Shaping a minibinder for a Pseudomonas DUF3077 protein

How can a small protein cover a patch of oily side chains while also accommodating the charged and polar groups around it? That is the problem posed by this mostly helical site on a DUF3077 domain-containing protein from Pseudomonas, where leucines and valines lie among serines, glutamates and arginines.

The target sequence: MTDLSNGYTTAGVATFLDMYRVQPGIPFERVLEEVSVILGCVRELSEQEQVNPVSITALHYLSAMAKALLNDLEVGRNSVH

The starting binder, which has three helices: MSEEEKKYKQALKDGKEKAKEIESSNLEDFTKKETIELMKKFVEVMIKILKALIKILKDEELKKAAEKALKTGKEALEVTEKKQ

Predicted complex (target, then binder):
């Protein structure tokens, strides 16, 4: 259940990789911190000497996660009870 | 809707489209250069979204969290540009 009176939280509707769903009720601050972590992971992947299948798979997962998190934040922000 | 909110929604739409391009890419065929370029484009989209989000956020703690993410994104962008 979306609760706009407690500030912005995730809506719990965004899915990714045809397997996962963002949990509802996660505070925006926590989601933005996670986005910061995701961006840091992309930085680490970019610093590697060699790009291998693991790095490519990791980028795919990280981008899908970031997309879902930001999309779910926006849905949660715009939700009307 | 404010002009700043419209810019945020457009940035988010652009980001969703770019992420869809990443999801549809055959990453197994990517060279190192193509993968680094994809990482760069992903970071650029995230920076655009975060910049727009910061302009519409009113809560100081949320704004600080977004600014931290933006700083990390800018650092990531620097690395991807050096690797090109």
């Amino acid at each position: 259940m979306t609760d706009l009176s407690n500030g912005y939280t995730t809506a719990g509707v965004a899915t990714f990789l045809d397997m996962y769903r963002v949990q509802p009720g996660i505070p925006f601050e926590r989601v933005l911190e996670e986005v910061s972590v995701i961006l840091g992971c992309v930085r680490e992947l970019s610093e590697q000497e060699q790009v291998n299948p693991v790095s490519i798979t990791a980028l795919h997962y990280l981008s899908a996660m970031a997309k879902a998190l930001l999309n779910d934040l926006e849905v949660g922000r715009n939700s009307v009870h | 809707m404010s002009e700043e909110e419209k810019k945020y929604k457009q940035a988010l739409k652009d980001g969703k489209e770019k992420a869809k391009e990443i999801e549809s890419s055959n990453l197994e065929d990517f060279t190192k250069k193509e993968t680094i370029e994809l990482m760069k484009k992903f970071v650029e989209v995230m920076i655009k979204i975060l910049k727009a989000l910061i302009k519409i956020l009113k809560d100081e703690e949320l704004k600080k969290a977004a600014e931290k993410a933006l700083k990390t994104g800018k650092e990531a962008l620097e690395v991807t540009e050096k690797k090109q």

All structures and outcomes here are predictions from a model, untested by experiment. Each step makes one change to the binder and is compared with the running best, which is initially the starting design.

What does F42Y do in the second helix, where phenylalanine rests against target V42, S63 and A66? The variant is inferior by the score and is set aside. It has no reliable predicted placement on the target, perhaps because the added hydroxyl lacks room or a polar partner.

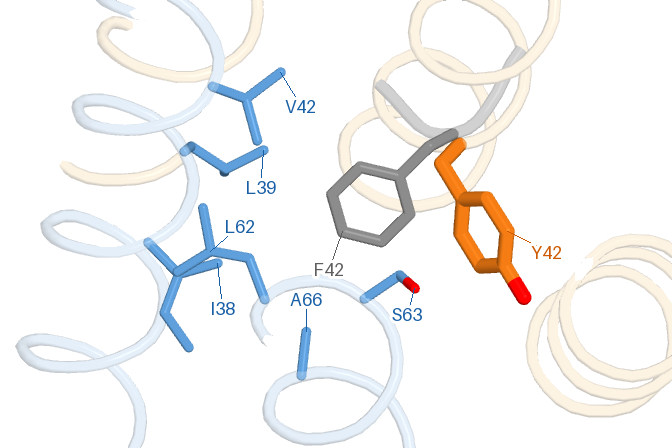
F42Y laid onto the earlier design's pose, with the old side chain gray, the new one orange, and target I38, L39, V42, L62, S63 and A66 blue. Each close-up shows one of several predicted models, with close polar atoms joined by dashes; the discussion ignores those that don't recur across predictions.

How does L62A fare in the third helix, where leucine touches target F28 and E29? By the score it is far superior, and it becomes the running best. Alanine still touches target F28, while binder E61 gains contact with target E29, and binder I36 with target S46. The smaller side chain may let the binder settle more comfortably.

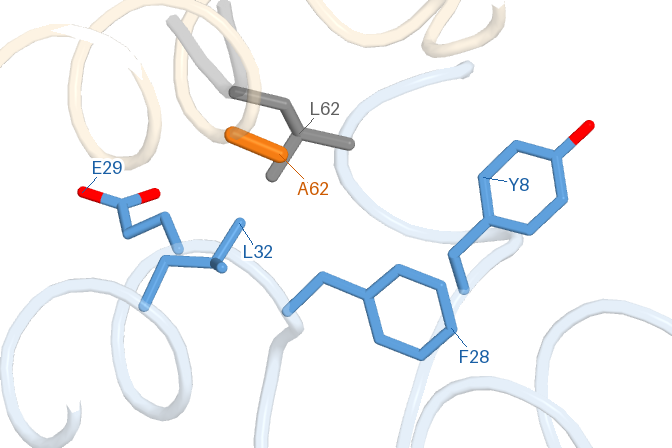
L62A beside target Y8, F28, E29 and L32.

With L62A carried forward, what follows from A65L, one turn along, where alanine meets target E29 and L32? This design is far inferior by the score. Leucine keeps both neighbors and adds target E33, but the distant hydrogen bond from binder Y8 to target E74 disappears. The extra bulk probably shifts how the binder sits.

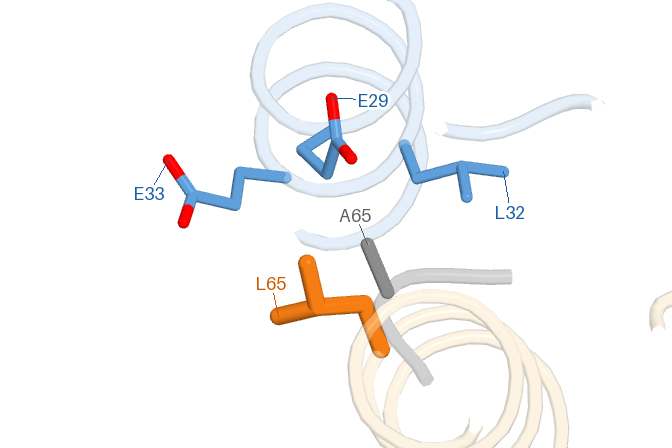
A65L beside target E29, L32 and E33.

Binder L53, in the second helix, lies against target L32, so what happens with L53Y? The score rates it far inferior. Tyrosine touches target L73 instead, and binder A62 loses target F28, suggesting that the ring cannot fit where leucine sits.

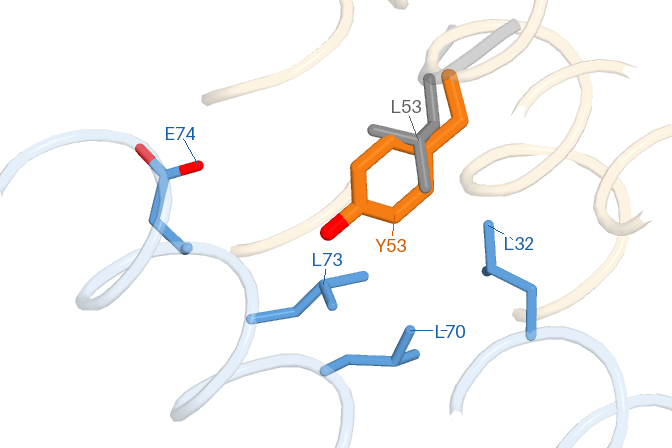
L53Y with target L32, L70, L73 and E74.

What does F42Y do in the running best, where the phenylalanine now touches target I38 as well as V42, S63 and A66? Here it is far inferior by the score. Again the binder cannot be placed with confidence, consistent with a cost for burying a hydroxyl among largely nonpolar neighbors.

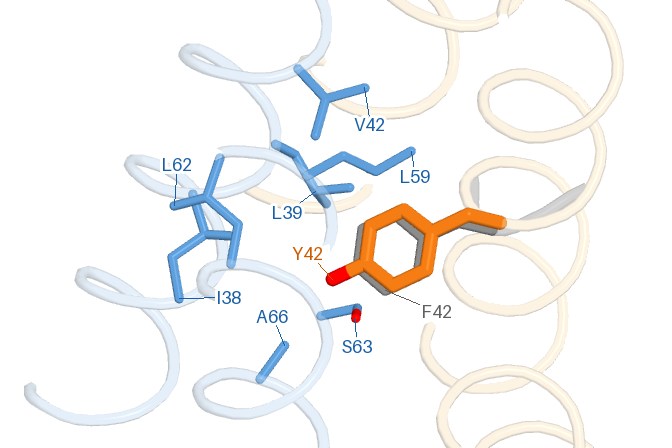
F42Y among target I38, L39, V42, L59, L62, S63 and A66.

And F42I, which offers those same target residues a branched hydrocarbon? It too is far inferior, with no dependable model of the complex. Since both replacements lose, this position seems to need the flat shape of phenylalanine together with its nonpolar character.

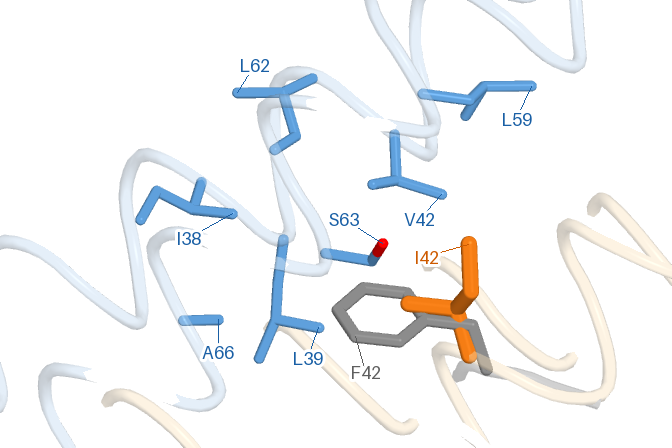
F42I among target I38, L39, V42, L59, L62, S63 and A66.

What comes of L50P, at a second-helix leucine that only grazes target L32 and L39? The result is far inferior by the score. Proline makes no consistent contact with the target, and contacts along the binder's first helix rearrange. Because proline lacks the backbone NH used in helical hydrogen bonds, a distorted binder is a likely cause.

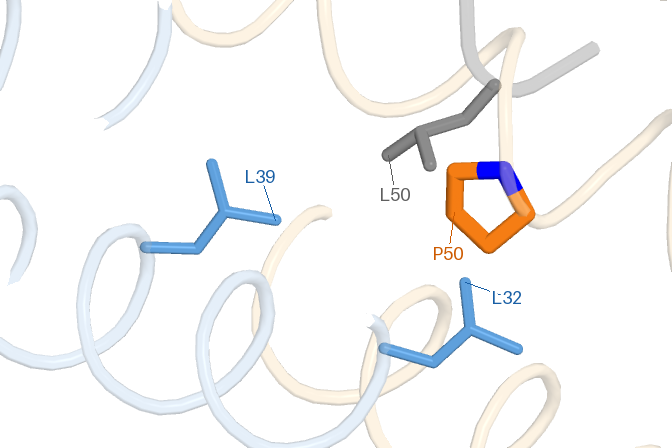
L50P near target L32 and L39.

How about A69V, where the third helix presents an alanine to target S36? By the score, valine is far inferior, and the binder's placement becomes uncertain. Two more methyl groups may be more than the gap between the helices can hold.

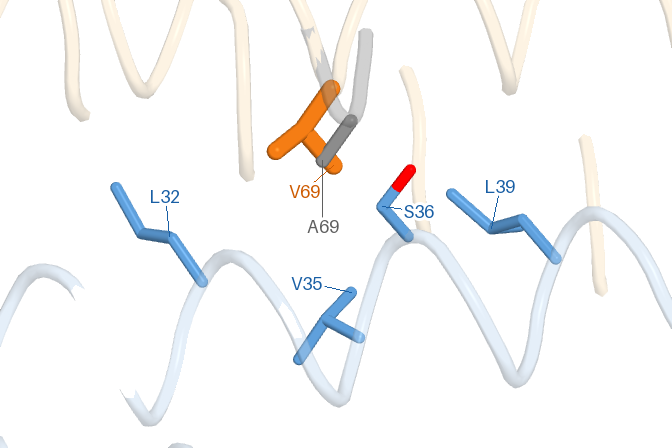
A69V facing target L32, V35, S36 and L39.

In the first helix, binder L12 leans on target L70 and E74; what does L12P do? It proves far inferior to the running best. The position no longer holds a steady contact, and binder E5 loses its salt bridge to target R77. Proline probably disturbs the helix as well as removing leucine's packing surface.

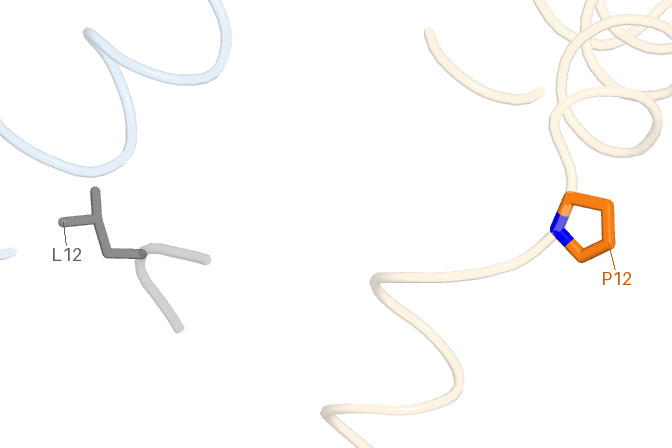
L12P, with the old binder laid onto the new pose and no target residue near enough to draw.

What is the effect of A76W, at a third-helix alanine lying against target R43? The score marks it far inferior. No trustworthy arrangement of the two proteins emerges, plausibly because the large indole ring holds them apart.

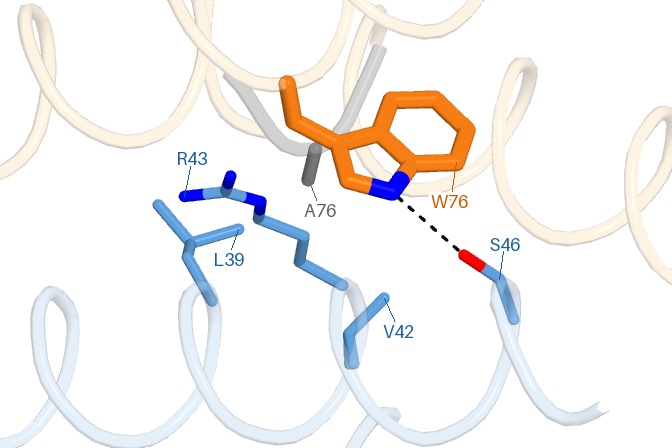
A76W with target L39, V42, R43 and S46.

Returning to the leucine beside target L70 and E74, how does L12F compare? It is inferior by the score. The ring touches the same two residues and some contacts appear elsewhere, but binder Y8 loses its hydrogen bond to target E74. Phenylalanine presumably preserves the helix better than proline, yet fits less well than leucine.

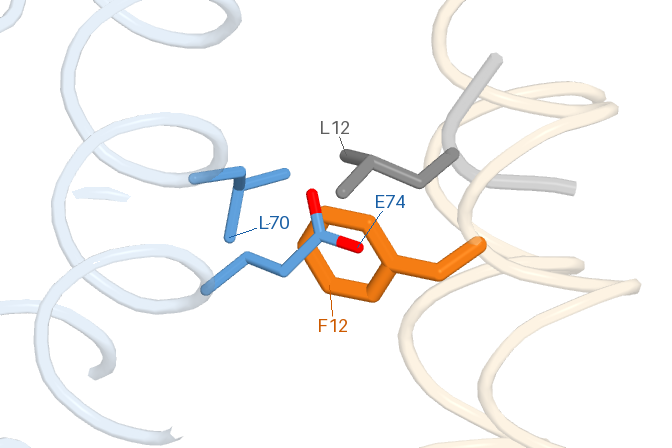
L12F against target L70 and E74.

What happens with E5R, which reverses a first-helix charge that pairs with target R77 and lies near the similarly charged target E74? The variant is far inferior by the score. Arginine hydrogen-bonds to target N78 but also rests against target R77, so an attraction has probably become a repulsion.

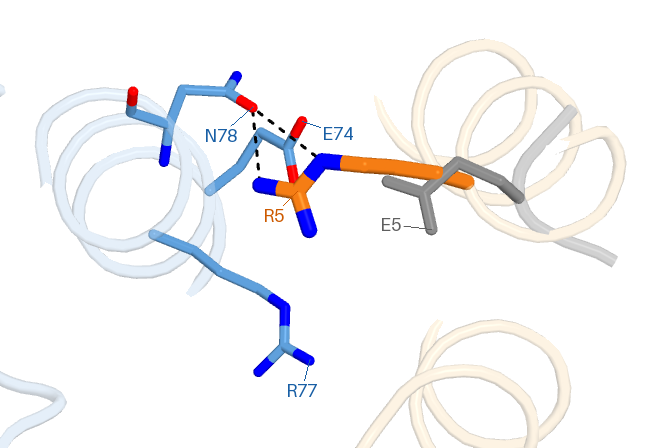
E5R near target E74, R77 and N78.

How does A19T fare farther along that helix, where alanine touches target S63 and K67? It is superior by the score and joins L62A in the running best. Threonine keeps both neighbors, and binder K9 gains a hydrogen bond to target N78, although binder E23 loses target H60. Fuller packing may help, but these mixed contacts do not settle the reason.

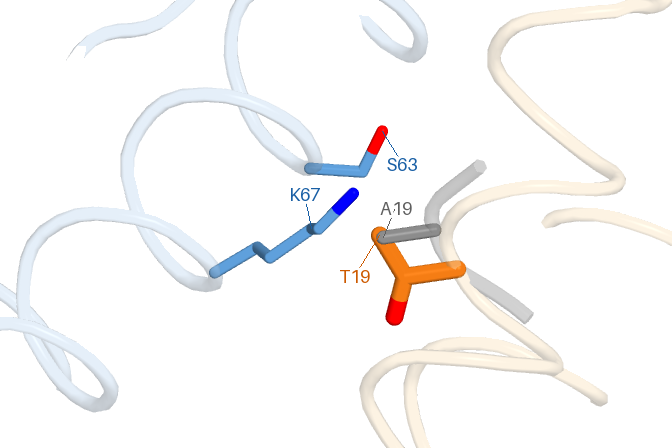
A19T beside target S63 and K67.

Binder K9 also forms a salt bridge with target E74 and sits near the positive target R77; what does K9M bring? The score finds it far inferior. Methionine touches target E74 but offers neither the salt bridge nor the hydrogen bond. Those losses apparently outweigh any relief from repulsion.

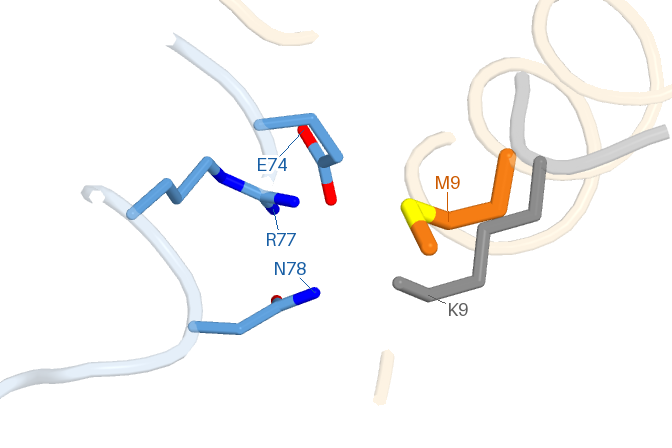
K9M with target E74, R77 and N78.

What about I36Q, at a second-helix isoleucine resting on target S46? This one is inferior by the score. Glutamine keeps the contact and adds a hydrogen bond to that serine's backbone. The bond may not repay the cost of pulling a flexible, polar side chain out of water.

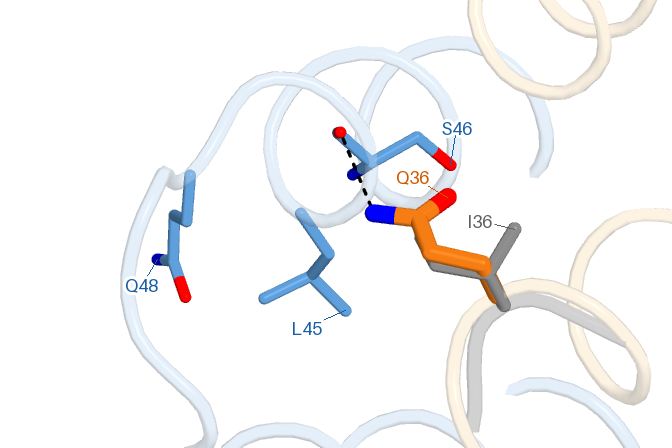
I36Q near target L45, S46 and Q48.

What does T19V do, exchanging a hydroxyl for a methyl beside target S63 and K67? By the score it is superior, and it is kept. Valine touches the same pair, while binder E23 regains target H60 and binder K9 loses its hydrogen bond to target N78. The rise from alanine through threonine to valine suggests a space suited to a small branched side chain, preferably a nonpolar one, perhaps lying along the lysine's hydrocarbon stem.

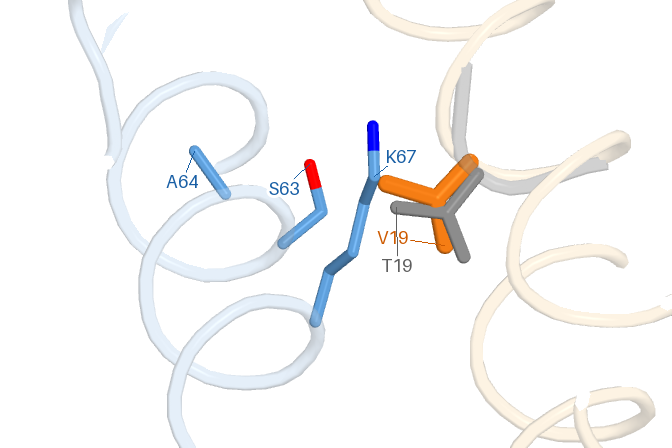
T19V beside target S63, A64 and K67.

The best design overall carries L62A and A19V relative to the start. It is far superior to the start by the score, and its interface is predicted with confidence.

Its sequence: MSEEEKKYKQALKDGKEKVKEIESSNLEDFTKKETIELMKKFVEVMIKILKALIKILKDEEAKKAAEKALKTGKEALEVTEKKQ

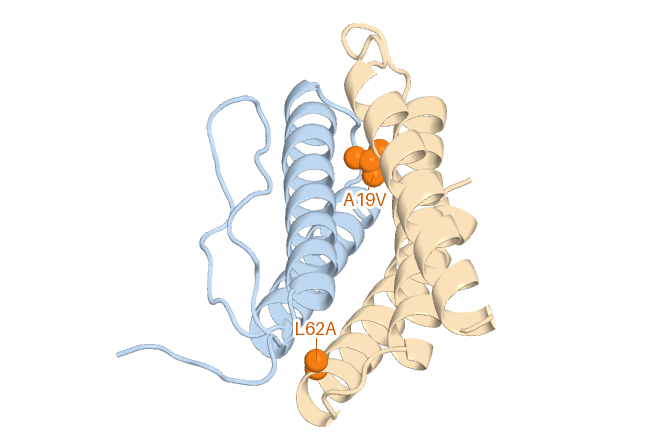
The whole final complex, with the target pale blue, the binder pale orange, and the changed side chains V19 and A62 as orange spheres.

What, then, does this target want from a binder? The predictions favor a nonpolar center on the second helix, with binder F42 against target I38, V42, L59, S63 and A66. Binder M39 and M46 flank it, though neither is varied here. Aliphatic side chains are preferred at binder L12, V19, I36 and L53. Along the third helix, alanine is favored at binder positions 62, 65, 69 and 76, probably because it allows a close approach. At the edge, the predictions favor complementary charges, pairing binder E5 with target R77 and binder K9 with target E74.

They disfavor bulk at those alanines, proline within the helices, aromatic rings at binder positions 12 and 53, and tyrosine or isoleucine at 42. They also argue against giving up a salt bridge or a well-fitting nonpolar side chain for an extra hydrogen bond.